The target is a CUB domain of human cubilin.

Target sequence: CGGYLTGSNNTFASPDSDSNGMYDKNLNCVWIIIAPVNKVIHLTFNTFALEAASTRQRCLYDYVKLYDGDSENANLAGTFCGSTVPAPFISSGNFLTVQFISDLTLEREGFNATYTIM

Starting minibinder sequence: QSPAAIAKRQFQEALKDGDGRLALKVLMKAAIAANDPEKKRLADIMDRSAKNNPAFRAENGKPSAEDFESLLEDVAKEAGYSSEEILRIIFNQ

This is the structural model for those sequences.
Amino acid sequence: CGGYLTGSNNTFASPDSDSNGMYDKNLNCVWIIIAPVNKVIHLTFNTFALEAASTRQRCLYDYVKLYDGDSENANLAGTFCGSTVPAPFISSGNFLTVQFISDLTLEREGFNATYTIM
Amino acid sequence: QSPAAIAKRQFQEALKDGDGRLALKVLMKAAIAANDPEKKRLADIMDRSAKNNPAFRAENGKPSAEDFESLLEDVAKEAGYSSEEILRIIFNQ
Repeated sequence: CGGYLTGSNNTFASPDSDSNGMYDKNLNCVWIIIAPVNKVIHLTFNTFALEAASTRQRCLYDYVKLYDGDSENANLAGTFCGSTVPAPFISSGNFLTVQFISDLTLEREGFNATYTIM
Repeated sequence: QSPAAIAKRQFQEALKDGDGRLALKVLMKAAIAANDPEKKRLADIMDRSAKNNPAFRAENGKPSAEDFESLLEDVAKEAGYSSEEILRIIFNQ
């Protein structure tokens, strides 16, 4: 799961390989969105329902991380879990990396996201 | 220390902290790691039971140790054990 995303807009989602309405277990998906040089990426989440944060309010189980750049080594823009739809995000450059992690149980409905180039 | 002893300590710490969700995850991980058909069956029952349990299924749920104990009782009834027997089986006691 994951891969390179190009084009002026696209939609991607948490994998649900058996179509049961819940994302797959034990995932590590990485999408790298590539815009033309001098353009930026506007990411919106259409739906978002992941396993809730731990009792210490950290996203330790299932989460989406946004990295403002072309890899997981780029600046971490945010970490999201639970059922609150994250705010739209605008990248600083022409790359945006989205990582989705799921663990062994308590999967939820997942997320669906759309990006556009600006 | 054996993997089962480590897992038991992590499980006890989760319960002491009142973290029912972590307790479930630690117990299930220990059961799956054993590569044992009966423990795998218990893990599958735990997974399904958690999905049907309001405290664990809730979107912003923070299931307590008491919520975990209640879940484990439901798992035990389905599995044909007591809650204590499930723990002894999974932790090799």

Every structure and binding outcome here comes from computed models of the complex, and none has been measured.

Q: What happens to predicted binding if we go with R21->S, D44->N, N60->D and K62->Q in the binder?

A: It improves, and this mutant becomes the working design. Binder R21 had a salt bridge to target E51 and hydrogen bonds to the backbone of A52 and A53, which the small S21 gives up. Where K62 only grazed the target, Q62 hydrogen-bonds to target Q57 and the backbone of A53 and S54, and rests against T55. Binder D60 newly bonds to the backbone of target S83, while position 44 stays out of contact. Binder D19 and L22 also pick up target Y61, and binder L24 meets target L106. These gains may outweigh the lost arginine, though no single swap can take the credit.

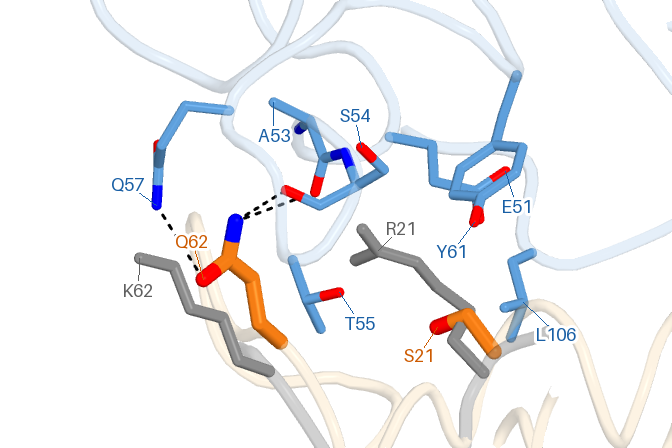
R21->S and K62->Q, with old side chains in gray, new ones in orange, and target residues including E51, A53, S54 and Q57 in blue. Here and below, any dashes link polar atoms that lie close in one sampled model; the text goes by what most predictions agree on, which may be fewer bonds.

Q: Is the mutant with K25->L, M28->V and D60->Q a stronger binder than the working design?

A: No, it is predicted to be far weaker, with no reliable placement on the target. Binder K25 had salt bridges to target E51 and D103, which leucine cannot make. Binder M28 lay against target L104 and T105, and binder D60 against target S83. Losing the positive charge is a plausible cause, but the other swaps may contribute.

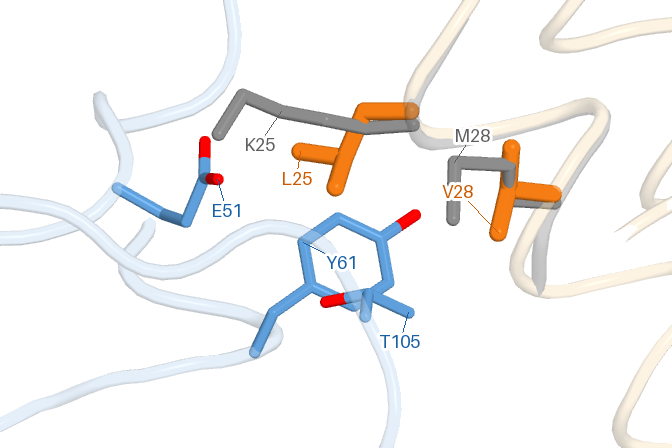
K25->L and M28->V, with the old binder laid onto the new pose, near target E51, Y61 and T105.

Q: What happens to affinity for the target when I32->L, E59->P and E66->K are introduced into the binder?

A: Predicted affinity rises, and all three swaps carry forward. Binder L32 only brushes target L104, as I32 did, and position 66 stays out of contact. P59 gives up the glutamate's hydrogen bond to target S83, while binder L24 gains contact with target T105. Proline may steady the binder's loop, but the contacts do not clearly explain the gain.

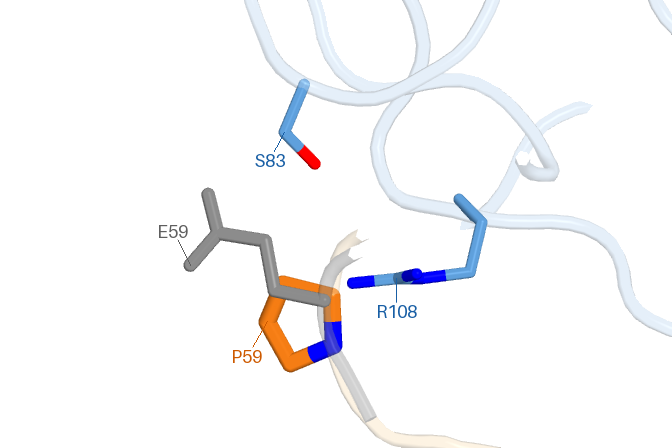
E59->P beside target S83 and R108.

Q: Will L22->Q, D47->S and F56->W let the binder engage the target more strongly?

A: No, much less strongly in the model, which finds no convincing bound arrangement. Binder D47 had a salt bridge to target K25 and a hydrogen bond to T105, and serine is shorter and uncharged. The other swaps put a polar group where binder L22 met target Y61, and a larger ring where binder F56 met target L106. Any of these could be responsible.

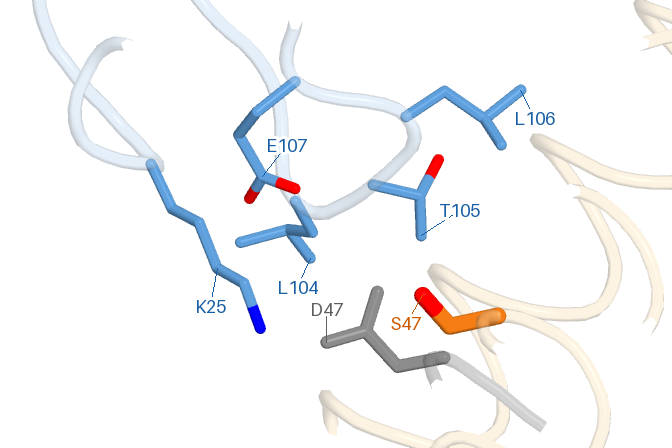
D47->S with target K25, T105 and E107.

Q: What happens to binding if we go with G18->Q, L22->E, D47->N and D60->Y?

A: Predicted binding gets much weaker, and the binder's position becomes uncertain. Asparagine keeps roughly the shape of binder D47 but lacks the charge that paired with target K25. Meanwhile, a charge replaces the leucine against target Y61, a bulky ring replaces the aspartate at target S83, and a side chain appears near target T55. Their effects cannot be separated.

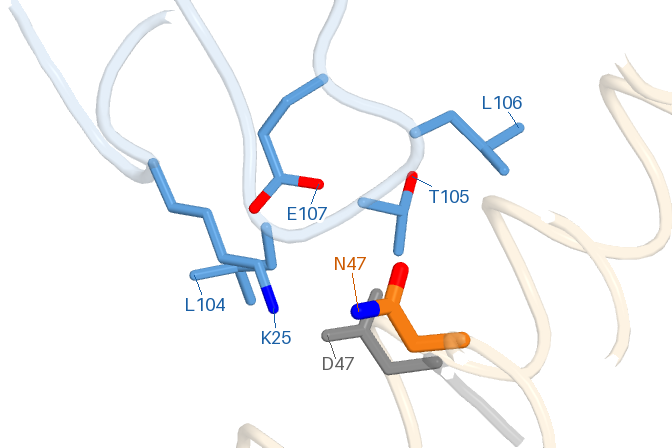
D47->N with target K25, T105 and E107.

Q: Is the mutant with Q10->E, K39->A, Q62->D and P63->V a stronger binder than the working design?

A: No, it is computed to be far weaker and has no dependable pose. Of these binder residues, only Q62 had steady contacts, with target A53, S54, T55 and Q57. Aspartate is shorter and lacks glutamine's hydrogen-bond donor, though removing the neighboring proline could also unsettle the loop.

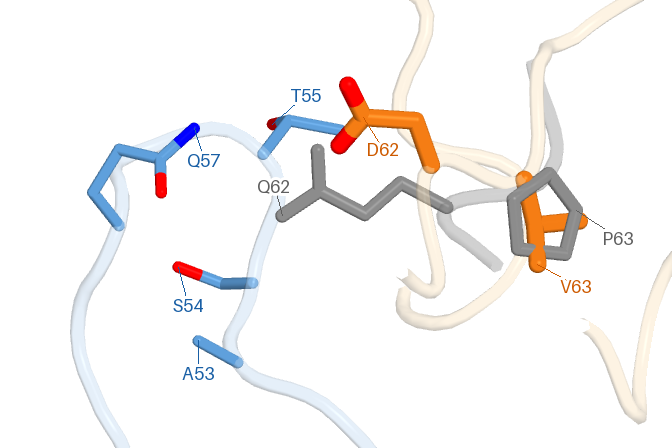
Q62->D and P63->V beside target A53, S54, T55 and Q57.

Q: What happens to affinity when Q12->R, A33->R and Q62->G are introduced?

A: Modelled affinity falls sharply. Binder positions 12 and 33 have no steady contact before or after, and G62 loses the glutamine's hydrogen bonds. Also gone are binder D17's salt bridge to target R56, L22's contact with target Y61 and D60's bond to target S83. New contacts, including a hydrogen bond from binder S21 to target E51, do not compensate. Q62 may therefore help hold other contacts in place.

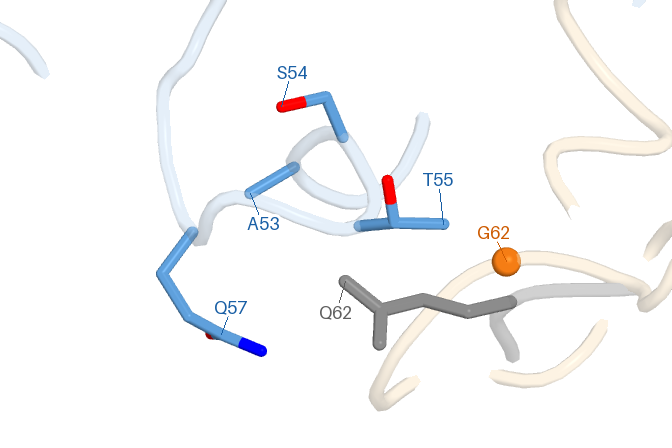
Q62->G beside target A53, S54, T55 and Q57.

Q: Will D17->E, D19->H, L24->T and A58->W let the binder engage the target more strongly?

A: No, far less strongly by prediction, and no trustworthy complex emerges. Binder D17 paired with target R56, D19 hydrogen-bonded to target Y61, and L24 nestled against target T105 and L106. Threonine offers less hydrophobic surface than leucine, and tryptophan adds bulk near target R108, but which swap matters most is unresolved.

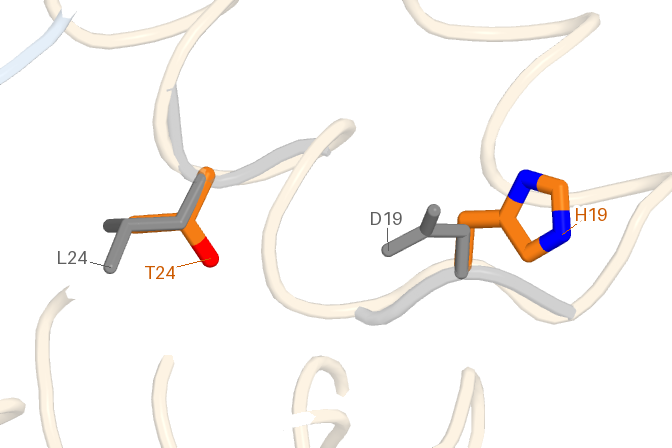
D19->H and L24->T, with the old binder laid onto the new pose and no target residue close enough to draw.

Q: What happens to binding if we go with S21->I, K25->L, M28->Y and Q62->W?

A: It is predicted to get much weaker, leaving the pose in doubt. This mutant removes both binder K25's charge, which faced target E51 and D103, and Q62's amide, which bonded to the target backbone. It also enlarges positions 21 and 28. Hydrophobic bulk seems a poor substitute for matched polar groups here.

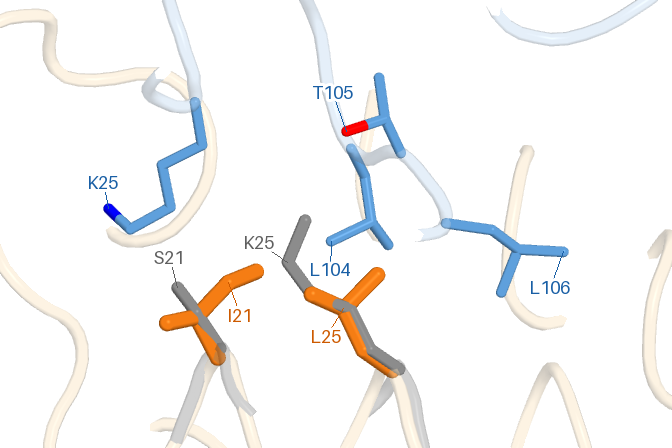
K25->L and S21->I, with the old binder laid onto the new pose, near target K25, L104, T105 and L106.

Q: Is the mutant with V26->T and A30->R a stronger binder than the working design?

A: Yes, slightly stronger in the prediction, so both swaps join the working design. They sit in the binder's second helix, and neither position has a steady target contact before or after. Both make the helix more polar, but the contacts do not explain this small gain.

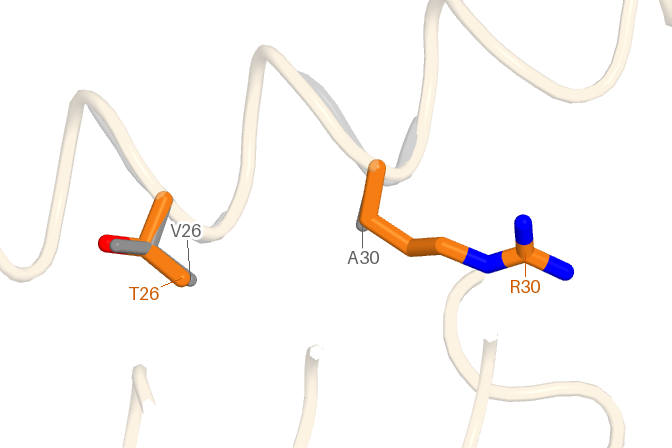
V26->T and A30->R, with no target residue close enough to draw.

Q: What happens to affinity when K8->R, S21->R, R48->Q and Q62->D are introduced?

A: Computed affinity falls steeply. Binder R21 regains its salt bridge to target E51 and its bonds to the backbone of A52 and A53, while positions 8 and 48 stay out of contact. D62 bonds to target T55 in place of the A53 and S54 backbone. Binder D17 loses target R56, and binder D19 trades target T55 and Y61 for S54. The restored arginine apparently cannot offset these changes.

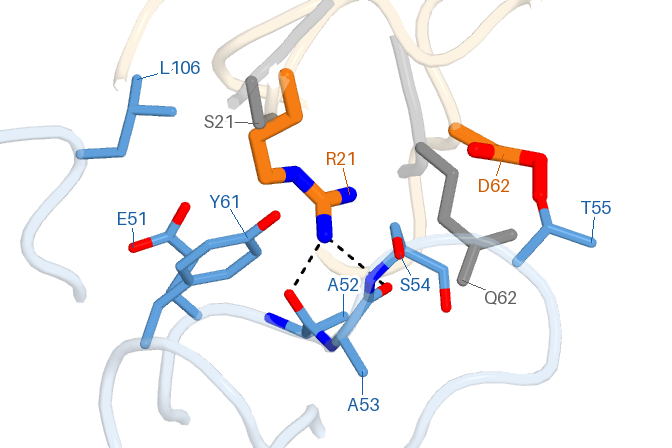
S21->R and Q62->D with target E51, A52, A53, S54 and T55.

Q: Will M28->V, K51->R and P59->R let the binder engage the target more strongly?

A: No, it is expected to bind much less strongly, and its placement is unreliable. Valine is shorter than binder M28 and less suited to a helix, so it may cover target L104 and T105 poorly. R51 keeps the charge that paired with target E107, while R59 puts a long, charged side chain in the loop near target S83. No swap is isolated.

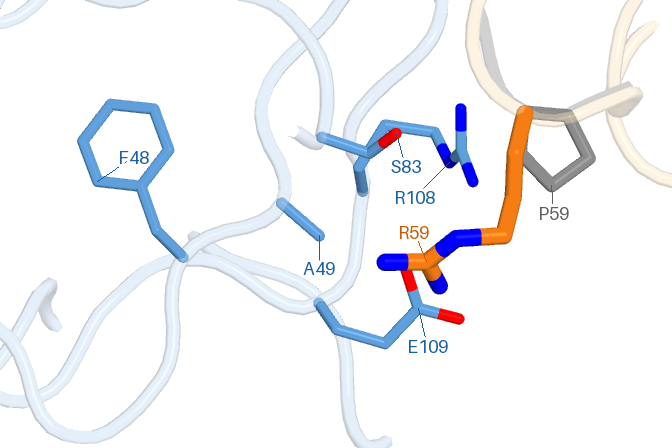
P59->R with target F48, A49, S83, R108 and E109.

Q: What happens to binding if we go with S21->R, K29->Q, Q62->K and I89->R?

A: Modelled binding gets far weaker, without a credible pose. Binder positions 21 and 62 return to their starting residues, and in the starting design K62 made none of glutamine's bonds to the target backbone. That may be the cost here too, since binder K29 only skimmed target L104 and binder I89 had no steady contact.

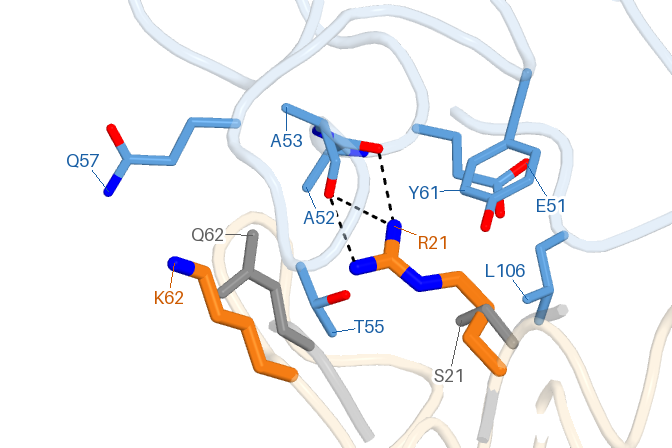
S21->R and Q62->K with target E51, A52, A53, T55 and Q57.

Q: Is the mutant with binder swaps Q62->D and S83->K stronger than the working design?

A: No, it is predicted to bind far more weakly and cannot be placed with confidence. The binder's own S83 lies in its fifth helix and had no steady target contact. Suspicion therefore falls mainly on Q62->D, whose shorter, charged side chain probably cannot keep the bonds to target A53 and S54.

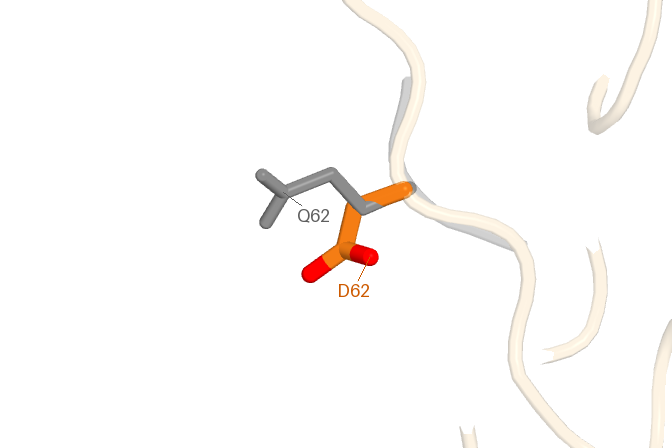
Q62->D, with the old binder laid onto the new pose and no target residue close enough to draw.

Q: What happens to affinity when S21->H, L24->V and D47->E are introduced?

A: Predicted affinity drops a long way, and the bound geometry is unclear. Binder D47 paired with target K25 while close to the like-charged target E107, so a longer acid might upset that balance. Valine also shortens the side chain against target T105 and L106, and histidine enlarges position 21. Keeping the charge at 47 is not enough in this combination.

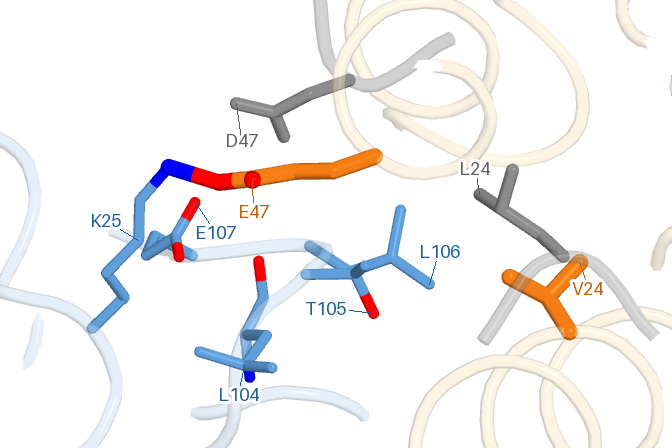
D47->E and L24->V with target K25, T105, L106 and E107.

Q: Will L22->V and Q62->Y let the binder engage the target more strongly?

A: No, much less strongly according to the model, which settles on no clear pose. Valine may fall short of target Y61, which binder L22 reached. Tyrosine can form hydrogen bonds, but its rigid ring is unlikely to meet the backbone of target A53 and S54 as glutamine did.

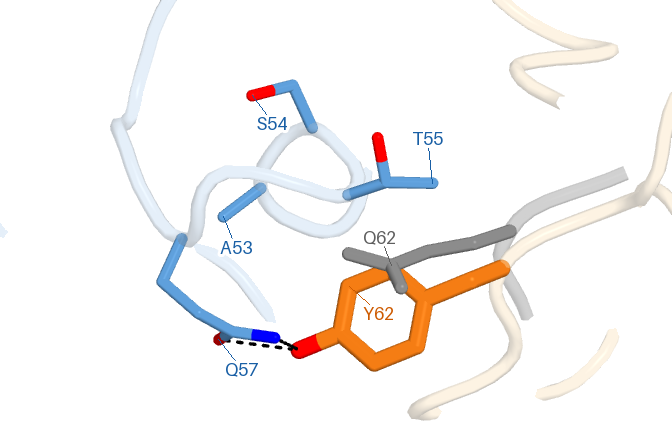
Q62->Y beside target A53, S54, T55 and Q57.

Q: What happens to binding if we go with D60->N and Q62->L?

A: Computed binding gets much weaker. Binder N60 keeps the hydrogen bond to the backbone of target S83, but L62 only grazes target A53, S54 and T55. Binder L22 loses target Y61 and binder F56 loses its backbone bond to target R108, although binder K25 and P59 gain contacts. Leucine is close to glutamine in size, which suggests that the amide is what matters.

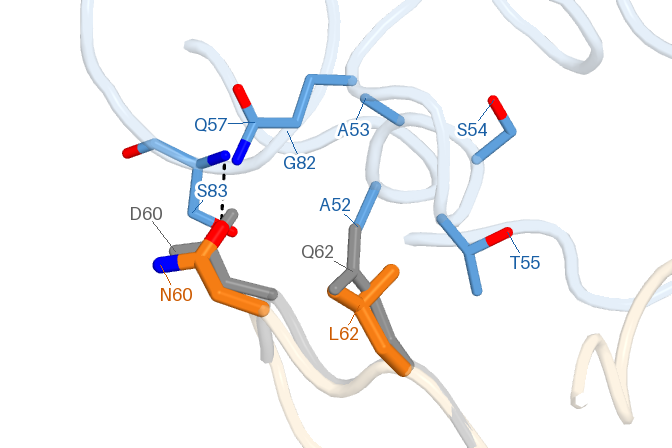
Q62->L and D60->N with target A53, S54, T55, G82 and S83.

Q: Is the mutant with K29->R, K51->R and Q62->D a stronger binder than the working design?

A: No, far weaker by prediction. The arginines behave like the lysines they replace, R29 brushing target L104 and R51 pairing with target E107. D62 again bonds to target T55 and loses the backbone of A53 and S54. Binder D19, L22 and M28 lose their packing against target T55, Y61 and L104 respectively, making Q62->D the likeliest cause.

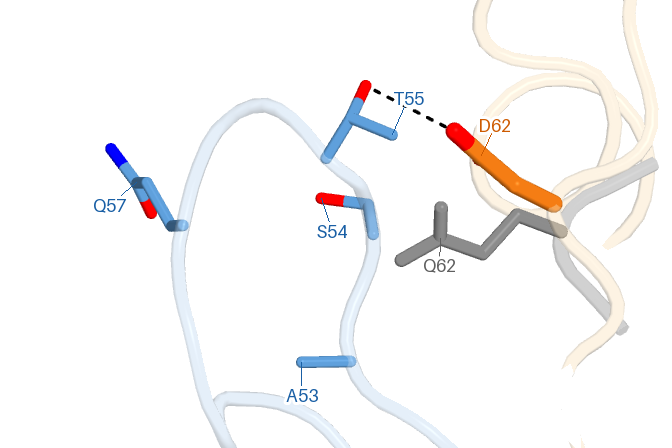
Q62->D beside target A53, S54, T55 and Q57.

The best design overall carries R21->S, V26->T, A30->R, I32->L, D44->N, E59->P, N60->D, K62->Q and E66->K. It is predicted to bind far better than the starting design, with moderate confidence in the modelled interface.

Final minibinder sequence: QSPAAIAKRQFQEALKDGDGSLALKTLMKRALAANDPEKKRLANIMDRSAKNNPAFRAPDGQPSAKDFESLLEDVAKEAGYSSEEILRIIFNQ

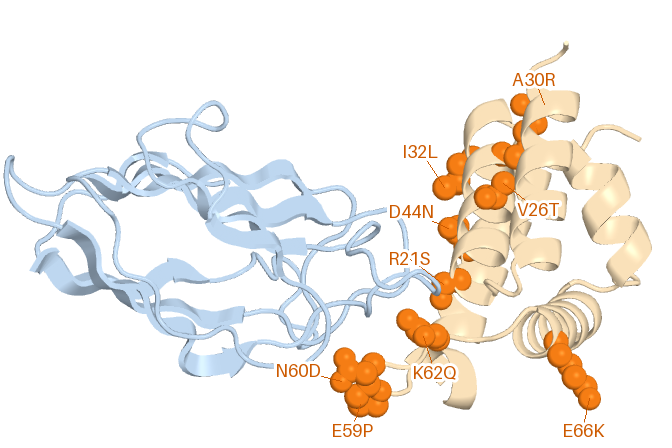
The whole final complex, with the target in pale blue, the binder in pale orange and side chains that differ from the start as orange spheres.

Against this surface of target loops, the predictions favor well-placed polar groups around a modest hydrophobic patch. The best-supported choice is glutamine at binder position 62, bonding to the backbone of target A53 and S54. Every mutant replacing it with aspartate, glycine, leucine, lysine, tyrosine or tryptophan fares far worse, though each carries other swaps too.

The favored design also matches charges: binder K25 with target E51 and D103, binder D47 with target K25, binder K51 with target E107, and binder D17 with target R56. Aspartates at binder positions 19 and 60 hydrogen-bond to target Y61 and the S83 backbone respectively. Hydrophobic side chains complete the fit, with binder L22 on target Y61 and binder L24, M28 and F56 across target L104, T105 and L106. A small serine suffices at binder position 21 when Q62 is present.

With the caution that these swaps come in groups, the predictions argue against replacing binder Q62, removing the charge of binder K25 or D47, lengthening D47, shortening L22, L24 or M28, or making those leucines polar.